# Fitting a minibinder to a Chitinophaga phosphopantetheinyl transferase domain

A tryptophan on a helix offers a broad aromatic face at this binding site, which also holds tyrosines and side chains of both charges. It belongs to the target, a 4'-phosphopantetheinyl transferase domain-containing protein from Chitinophaga.

Target sequence: MPLIGNDIIDLRTAAVESNWRRPNYLSKIFTPEEQSLIKDDKTVWWLWSAKESVYKIINRATLQRRYAPLSITWFSENIFKYEGEKFFIKSEITDEFIHTIAVANPELFPQLEVCKDPTIKYYKDENGMPMIDNQPVSISHHGRYWAMVKQKIFKAILPV

Starting minibinder, 64 residues: MARRVLNLTPEQRAEVERRYREALKSEDYGRRIMELFMLIAELSGVDYSNEELGEALRAEFLDR

In silico complex, binder last:
């Protein structure tokens, strides 16, 4: 079971739709330590995108739809923790969007493909989780942006 | 007391249900559900915990 999640954030849409400066907003999502990291809007969205990406890994494994961002905590640099387990992040950050990918094993990163074509065909399994060719995929859509992350098909053993 | 019913008017409850069902279909569940939690706190005047809100939404709109 591939342990991959992603989240893409349209920064223009986020600025219009989300007022993170509201009272009690940050405390429902971020620990006090994480709040101390926040210097600007991009840090808020980066932190949240990481938690959302990790949540997608957890949710595919548990099927509980329990979004508990205070339990998915920043550990250091690009590492987050949930229940003693580490999750690893890579992000593409521009002035227009943030796209974050989470994995449970950092050796997976070179095996991943990003597809930004929303017309790609996919289906959902019996639990509503996105799939292509019997393989799990992670999908995120926000505002102007859509992204899918999937593991590359490994062809090294095809001559069987 | 069964305090799983959210303190909302019928009109507010309908809007909350619509947003909850949209969140359930979304690949963007976490952001949508957190914005919904904050909307419920604003509409109801009650500062529910995240856990209370998750349980209440399921009980009220999925499990009847």
């Amino acid at each position: 079971m591939p342990l991959i999640g992603n989240d893409i954030i349209d920064l223009r849409t986020a600025a219009v739709e989300s007022n993170w400066r509201r009272p009690n907003y940050l405390s429902k999502i971020f620990t006090p330590e994480e709040q101390s990291l926040i210097k600007d809007d991009k840090t808020v969205w980066w932190l949240w995108s990481a938690k959302e990406s990790v949540y997608k890994i957890i949710n595919r494994a548990t099927l509980q739809r329990r979004y508990a961002p205070l339990s998915i905590t920043w550990f250091s640099e690009n590492i987050f923790k949930y229940e003693g387990e580490k999750f690893f992040i890579k992000s593409e950050i521009t002035d227009e969007f943030i796209h974050t990918i989470a994995v449970a094993n950092p050796e997976l990163f070179p095996q991943l493909e990003v597809c930004k074509d929303p017309t790609i065909k996919y289906y959902k399994d019996e639990n509503g989780m996105p799939m292509i060719d019997n393989q799990p995929v992670s999908i995120s859509h926000h505002g102007r942006y859509w992204a899918m992350v999937k593991q590359k098909i490994f062809k090294a053993i095809l001559p069987v | 007391m069964a305090r799983r019913v959210l303190n909302l008017t019928p009109e507010q409850r309908a809007e909350v249900e619509r947003r909850y069902r949209e969140a359930l279909k979304s690949e963007d569940y976490g952001r949508r559900i957190m914005e919904l939690f904050m909307l419920i706190a604003e509409l109801s005047g009650v500062d529910y915990s995240n856990e209370e809100l998750g349980e209440a939404l399921r009980a009220e709109f999925l499990d009847r």

All structures and binding outcomes here were computed, and none was measured. Each step placed one or two binder mutations in the incumbent, the best design up to that point.

## 1. Arg31→Leu and Glu35→Arg

In the binder's second helix, Arg31 lay against target Trp48 and His142 and made a backbone hydrogen bond to target Glu52, while Glu35 grazed target Glu17. The double variant was predicted to bind far worse and was dropped.

Leu31 kept the arginine's contacts, and Arg35 gained a salt bridge to target Glu17. The contacts therefore did not explain the loss.

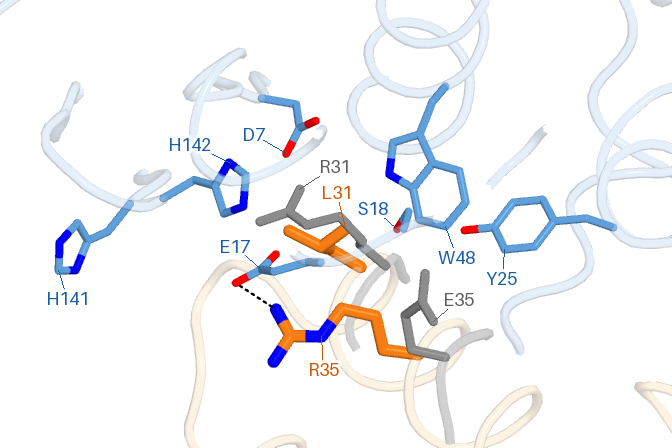
Arg31→Leu and Glu35→Arg near target Glu17, Trp48 and His142, with old side chains gray, new ones orange and target residues blue. Throughout, dashed lines are the polar contacts of just the one model drawn; the discussion ignores those that don't recur across predictions.

## 2. Glu35→Arg and Arg58→Glu

Binder Glu35 had only brushed target Glu17, as Arg58 in the third helix had brushed target Gln64. These mutations, when placed in the incumbent, left predicted binding about where it was and were not kept.

Arg35 again paired with target Glu17, and Glu58 formed a salt bridge with target Arg66. Such bridges may repay little more than the cost of shedding water. The tolerance of Arg35 here pointed to Leu31 as the likelier problem in step 1.

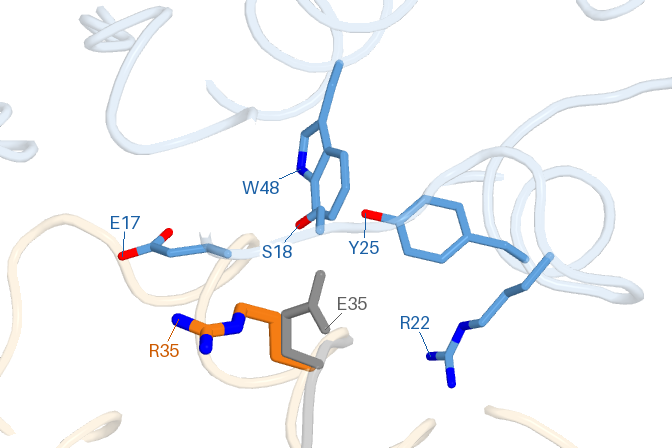
Glu35→Arg near target Glu17, Arg22 and Tyr25.

## 3. Arg31→Tyr

An aromatic ring replaced the binder arginine that touched target Trp48, Glu52 and His142. The mutation appeared to have little effect on modelled binding, and the incumbent stayed.

Tyr31 retained only the packing against target Trp48, and binder Met38 lost touch with target Ile29. A large ring with a polar tip may be a fair substitute for arginine's flat guanidinium group beside a tryptophan.

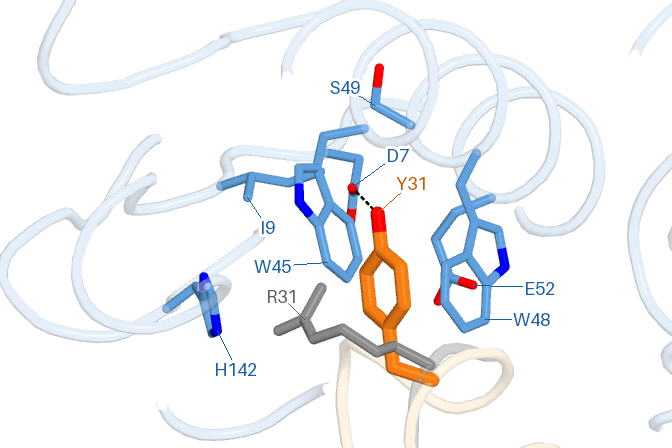
Arg31→Tyr near target Trp48, Glu52 and His142.

## 4. Arg31→Val

The same arginine, spanning target Trp48 and His142, became a short, branched residue. This variant was predicted to bind worse and was discarded.

Val31 kept and lost the same contacts as tyrosine, so contacts alone could not separate them. The position may prefer a long side chain with a polar end, which both valine and leucine lack.

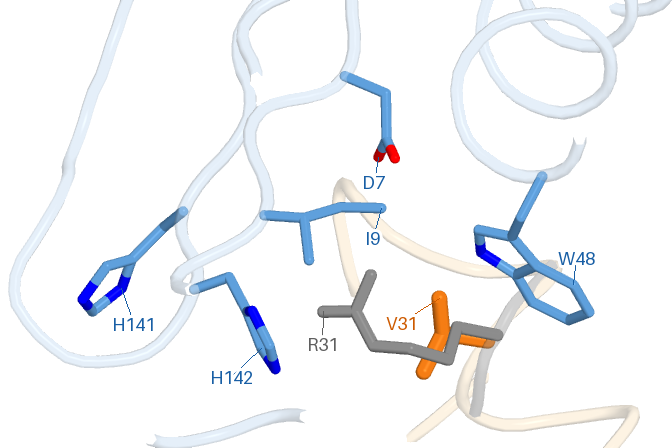
Arg31→Val near target Asp7, Trp48 and His142.

## 5. Leu24→Phe and Arg31→Ala

Leu24, in the binder's first helix, made a backbone hydrogen bond to target Arg65, and Arg31 rested on target Trp48 and His142. Together the mutations shifted computed binding very unfavorably and were rejected.

Phe24 leaned on target Arg65 without the hydrogen bond, while Ala31 scarcely reached target Trp48 and Glu52. Shortening residue 31 was a plausible cause, although Phe24 may have contributed.

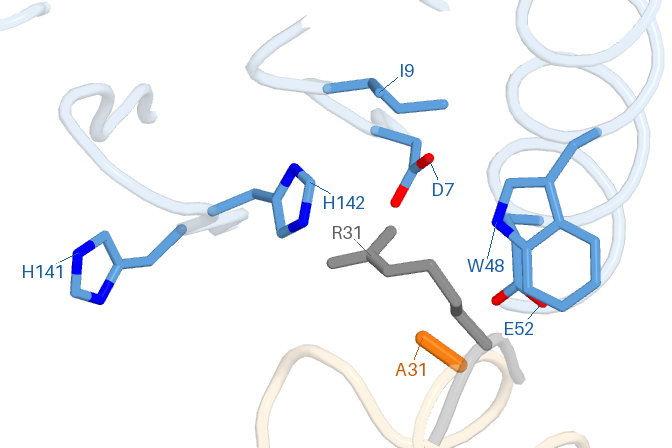
Arg31→Ala near target Trp48, Glu52 and His142.

## 6. Tyr29→Val

Tyr29, early in the binder's second helix, nestled among target Tyr55, Arg65 and Tyr67, with a backbone hydrogen bond to target Glu52. The mutation appeared to impair predicted binding, so tyrosine stayed.

Val29 touched only target Tyr67, and binder Leu24 lost its hydrogen bond to target Arg65. Valine was probably too small to cover the surface that the ring had spanned.

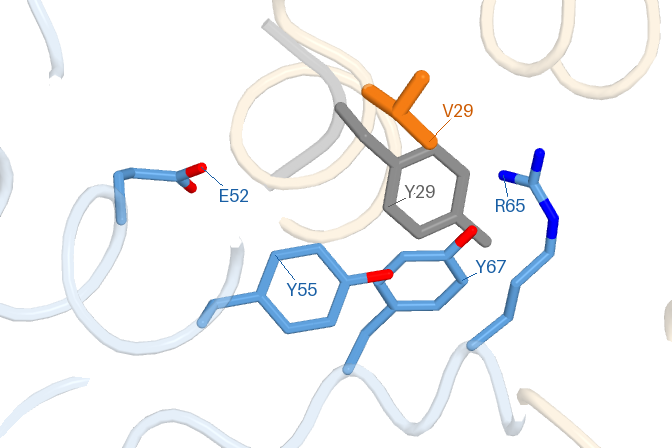
Tyr29→Val near target Tyr55, Arg65 and Tyr67.

## 7. Asp28→Arg and Glu51→Trp

Binder Asp28 sat in a loop near the like charges of target Asp7 and Glu52, while Glu51, in the third helix, had no lasting target contact. The variant was predicted to bind worse and was set aside.

Arg28 settled against target His142 without bridging to either acid, and Trp51 found no steady partner. Binder Glu55 gained a salt bridge to target Arg66, but binder Glu27 lost its bridge to target Lys124. A bulkier residue 28 may have disturbed the loop, though neither mutation was tested alone.

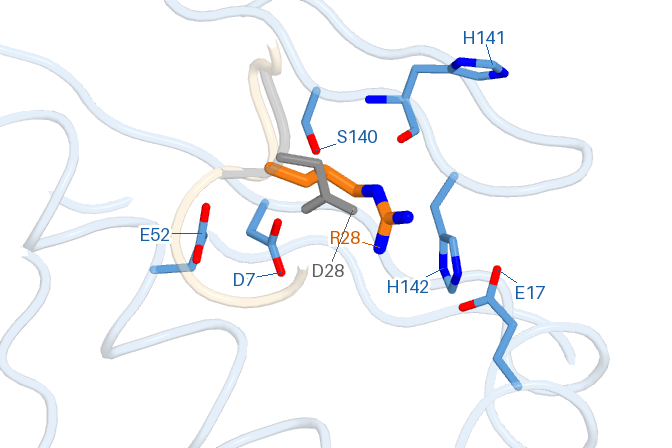
Asp28→Arg near target Asp7, Glu52 and His142.

## 8. Lys25→Gln

Lys25, in the binder's first helix, made only glancing contact with target Lys124. Glutamine there left computed binding essentially where it was and was not adopted.

Gln25 was just as peripheral, which probably explained why removing the charge mattered little. Binder Arg31 lost its hydrogen bond to target Glu52, and binder Met38 its contact with target Ile29, without evident cost.

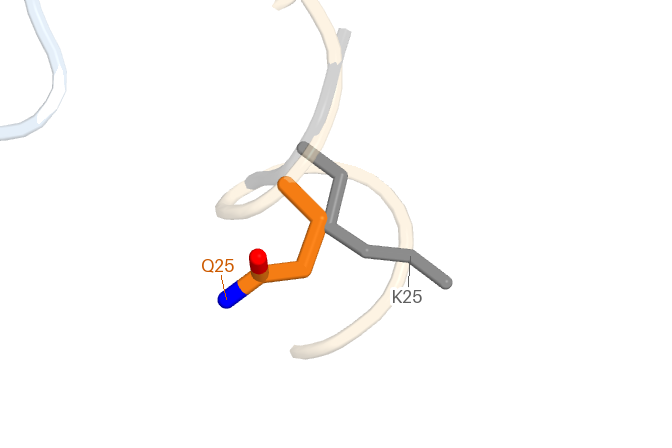
Lys25→Gln, with no target residue near enough to be drawn.

## 9. Glu27→Asp and Met34→Thr

In the binder's loop, Glu27 bridged to target Lys124, touched Ile139 and made a backbone hydrogen bond to Lys56. Met34, in the second helix, lay among target Lys28, Ile29, Trp48, Tyr67 and Pro69. The pair appeared to make little difference to predicted binding and was not retained.

Asp27 lost the salt bridge, and Thr34 reached only target Ile29 and Trp48, while binder Glu35 gained packing against target Tyr25. Either the lost contacts were worth little or the new one compensated.

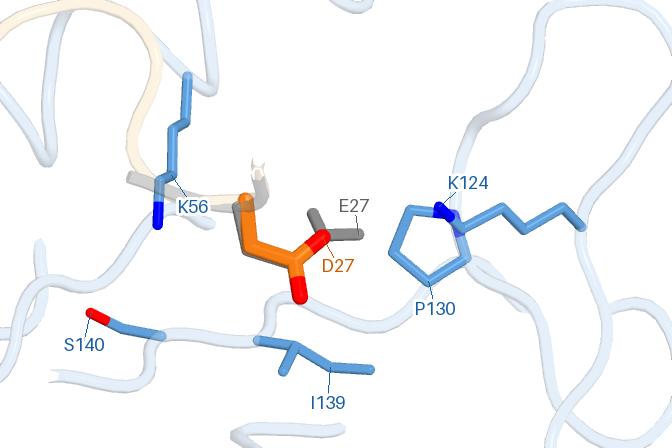
Glu27→Asp near target Lys56, Lys124 and Ile139.

## 10. Met38→Phe and Gly54→Gln

Met38, in the binder's second helix, rested on target Tyr25, Lys28 and Ile29, whereas Gly54 in the third had no steady partner. This variant was predicted to bind better and became the incumbent, carrying both mutations forward.

Phe38 occupied the same patch, and Gln54 hydrogen-bonded to the backbone of target Tyr67. A rigid ring may fit those aromatic and aliphatic surfaces more snugly than flexible methionine, and glutamine both reaches farther and favors a helix more than glycine. The credit could not be divided between them.

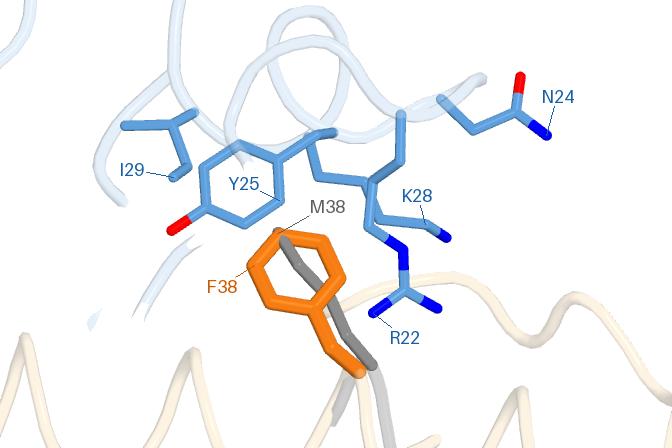
Met38→Phe near target Tyr25, Lys28 and Ile29.

## 11. Ile33→Arg and Glu35→Asp

In the new incumbent's second helix, Ile33 lay against target Tyr67, and Glu35 hydrogen-bonded to target Tyr25. The mutations shifted modelled binding sharply for the worse and were dropped.

Arg33 exchanged that packing for a hydrogen bond to the backbone of target Arg65, Asp35 made no stable contact, and binder Met34 parted from target Lys28. Losing nonpolar cover on the target's Tyr67 and shortening the acid could each have hurt.

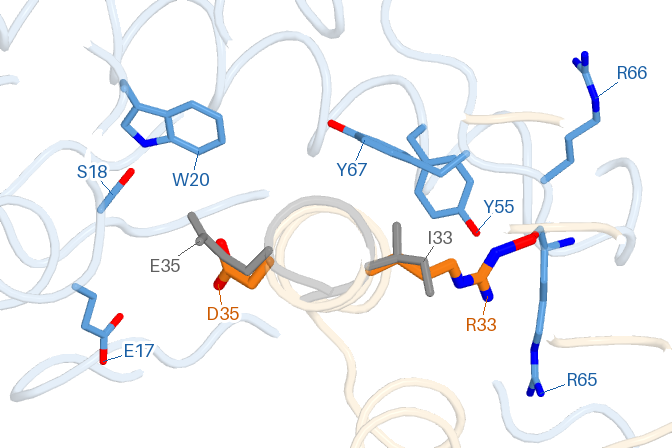
Ile33→Arg and Glu35→Asp near target Glu17, Arg65 and Tyr67.

## 12. Leu24→Tyr

Binder Leu24 now packed against target Arg65 as well as making its backbone hydrogen bond. Tyrosine appeared to have no real effect on predicted binding, and leucine stayed.

Tyr24 preserved both interactions, and binder Tyr29 gained a hydrogen bond to the backbone of target Arg65. The position seemed to have room for a ring without rewarding it.

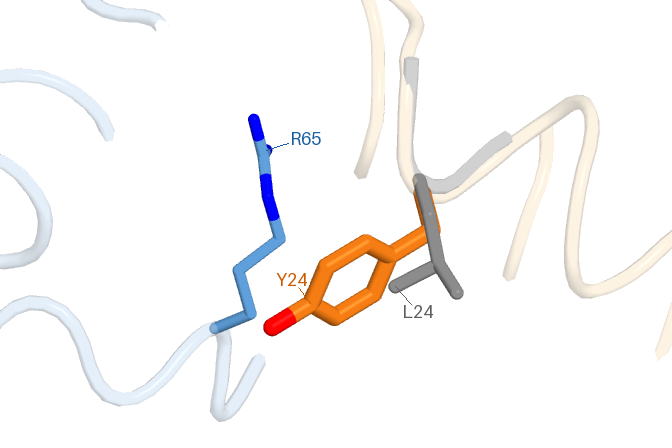
Leu24→Tyr beside target Arg65.

## 13. Gln54→Met

This mutation removed the binder amide that hydrogen-bonded to the backbone of target Tyr67. The variant was predicted to bind about as well, and glutamine was retained.

Met54 instead lay along target Arg66, and gains elsewhere included a hydrogen bond from binder Asn50 to target Lys28. The glutamine's bond thus looked replaceable, at least by another long, helix-friendly side chain making contacts of its own.

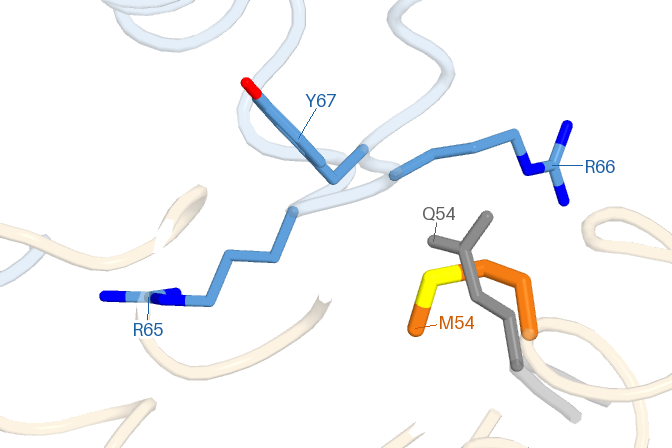
Gln54→Met near target Arg65, Arg66 and Tyr67.

## 14. Asp28→Leu and Glu35→Asp

Though still near the target's acids, binder Asp28 now formed a salt bridge with target Lys56 and hydrogen bonds to target Ser140 and the His141 backbone. Binder Glu35 bonded to target Tyr25. In the incumbent, the mutations produced a large unfavorable shift in predicted binding and were rejected.

Leu28 merely touched target His142, Asp35 again had no steady partner, and binder Glu27 lost target Lys124 and Pro130. Leucine cannot sustain a polar network, which was a likely cost. However, Asp35 also featured in the steep loss of step 11 and may have contributed to both.

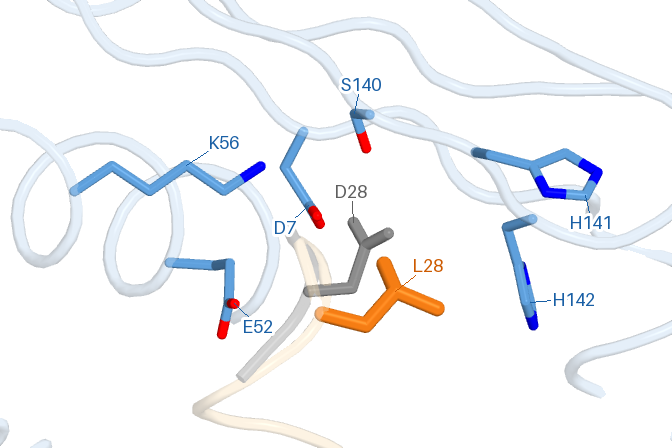
Asp28→Leu near target Lys56, Ser140, His141 and His142.

## 15. Tyr29→Gly

Glycine removed the binder ring lying among target Tyr55, Arg65 and Tyr67. The mutation appeared to weaken computed binding and was discarded.

Gly29 only skimmed target Glu52, and new contacts from binder Met34 and Asn50 did not make up the difference. As with valine, lost aromatic packing was the likely reason, and glycine may also have loosened the helix.

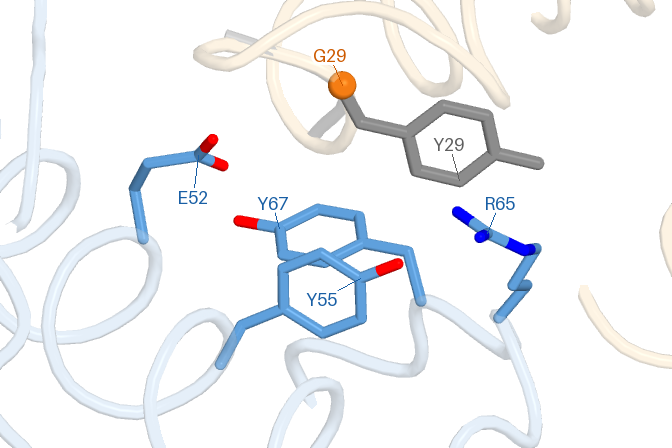
Tyr29→Gly near target Glu52, Tyr55, Arg65 and Tyr67.

## 16. Glu27→Phe and Gly30→Val

Binder Glu27 bridged to target Lys124, touched target Pro130 and Ile139, and made a backbone hydrogen bond to target Lys56. Gly30, in the second helix, offered only a backbone hydrogen bond to target Glu52. The variant was predicted to bind about as well and was not kept.

Phe27 traded the salt bridge for packing against target Tyr122 and Lys124. Val30 met target Trp48, Tyr55 and Tyr67 but lost its hydrogen bond, and binder Glu51 lost a salt bridge to target Arg66. Added packing and lost polar contacts may have cancelled out.

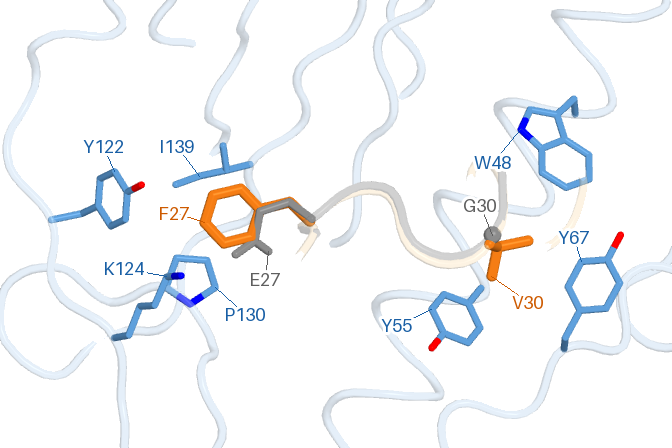
Glu27→Phe and Gly30→Val near target Trp48, Tyr55, Tyr67, Tyr122 and Lys124.

## 17. Gly30→Leu

Binder Gly30, with its backbone hydrogen bond to target Glu52, was now changed alone. Leucine shifted predicted binding favorably, and the variant became the incumbent.

Leu30 kept that bond while packing against target Trp48, Glu52, Tyr55 and Tyr67. Binder Phe37 and Asn50 also reached target Tyr67, although binder Tyr29 gave up its contacts with that ring and with target Glu52. Leucine probably filled an aromatic-lined hollow left empty by glycine. It branches farther from the backbone than valine and suits a helix better, but Phe27 in step 16 clouded that comparison.

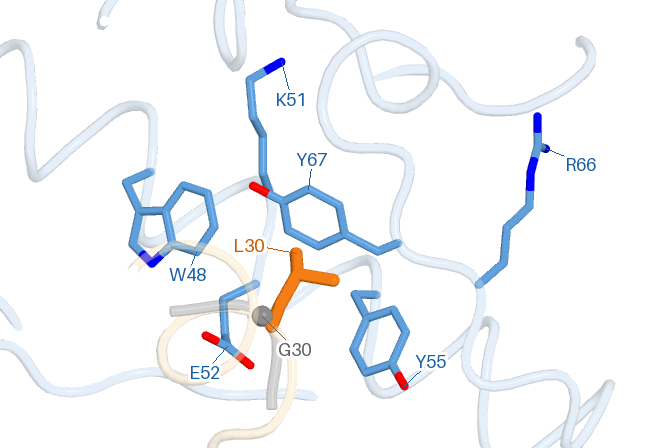
Gly30→Leu near target Trp48, Glu52, Tyr55 and Tyr67.

## The final design and what this target wants

The best design carried Gly30→Leu, Met38→Phe and Gly54→Gln. It was predicted to bind far better than the start, with a confidently modelled interface.

Final sequence: MARRVLNLTPEQRAEVERRYREALKSEDYLRRIMELFFLIAELSGVDYSNEELQEALRAEFLDR

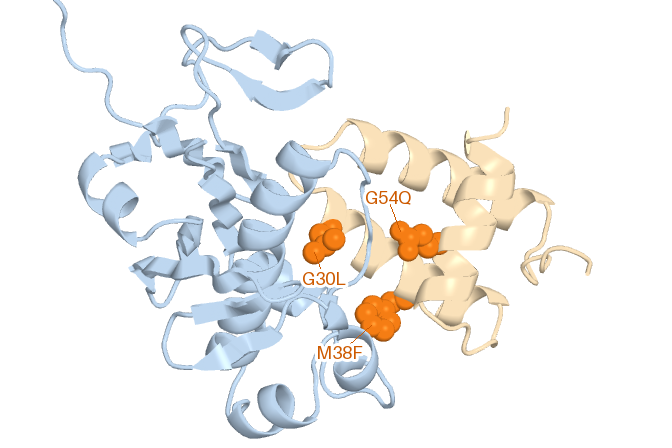
The final complex, with the target pale blue, the binder pale orange and binder Leu30, Phe38 and Gln54 as orange spheres.

The predictions favored an interface carried by the binder's second helix. That meant leucine at 30 among target Trp48, Tyr55 and Tyr67, tyrosine at 29 against target Tyr55 and Arg65, and a large, polar-tipped residue at 31, arginine or tyrosine, beside target Trp48. Phenylalanine at 38, on target Tyr25, Lys28 and Ile29, was favored jointly with glutamine or methionine at 54.

The clearest things to avoid were small side chains at binder positions 29 and 31. Evidence from paired mutations also argued against leucine at 31 and for keeping Asp28 in its polar network, a nonpolar Ile33, and a residue longer than aspartate at 35. Extra salt bridges from binder positions 35 and 58 brought no predicted gain. Overall, the predictions favored covering the target's aromatic surfaces with well-fitted side chains while preserving the polar contacts of the neighboring binder loop.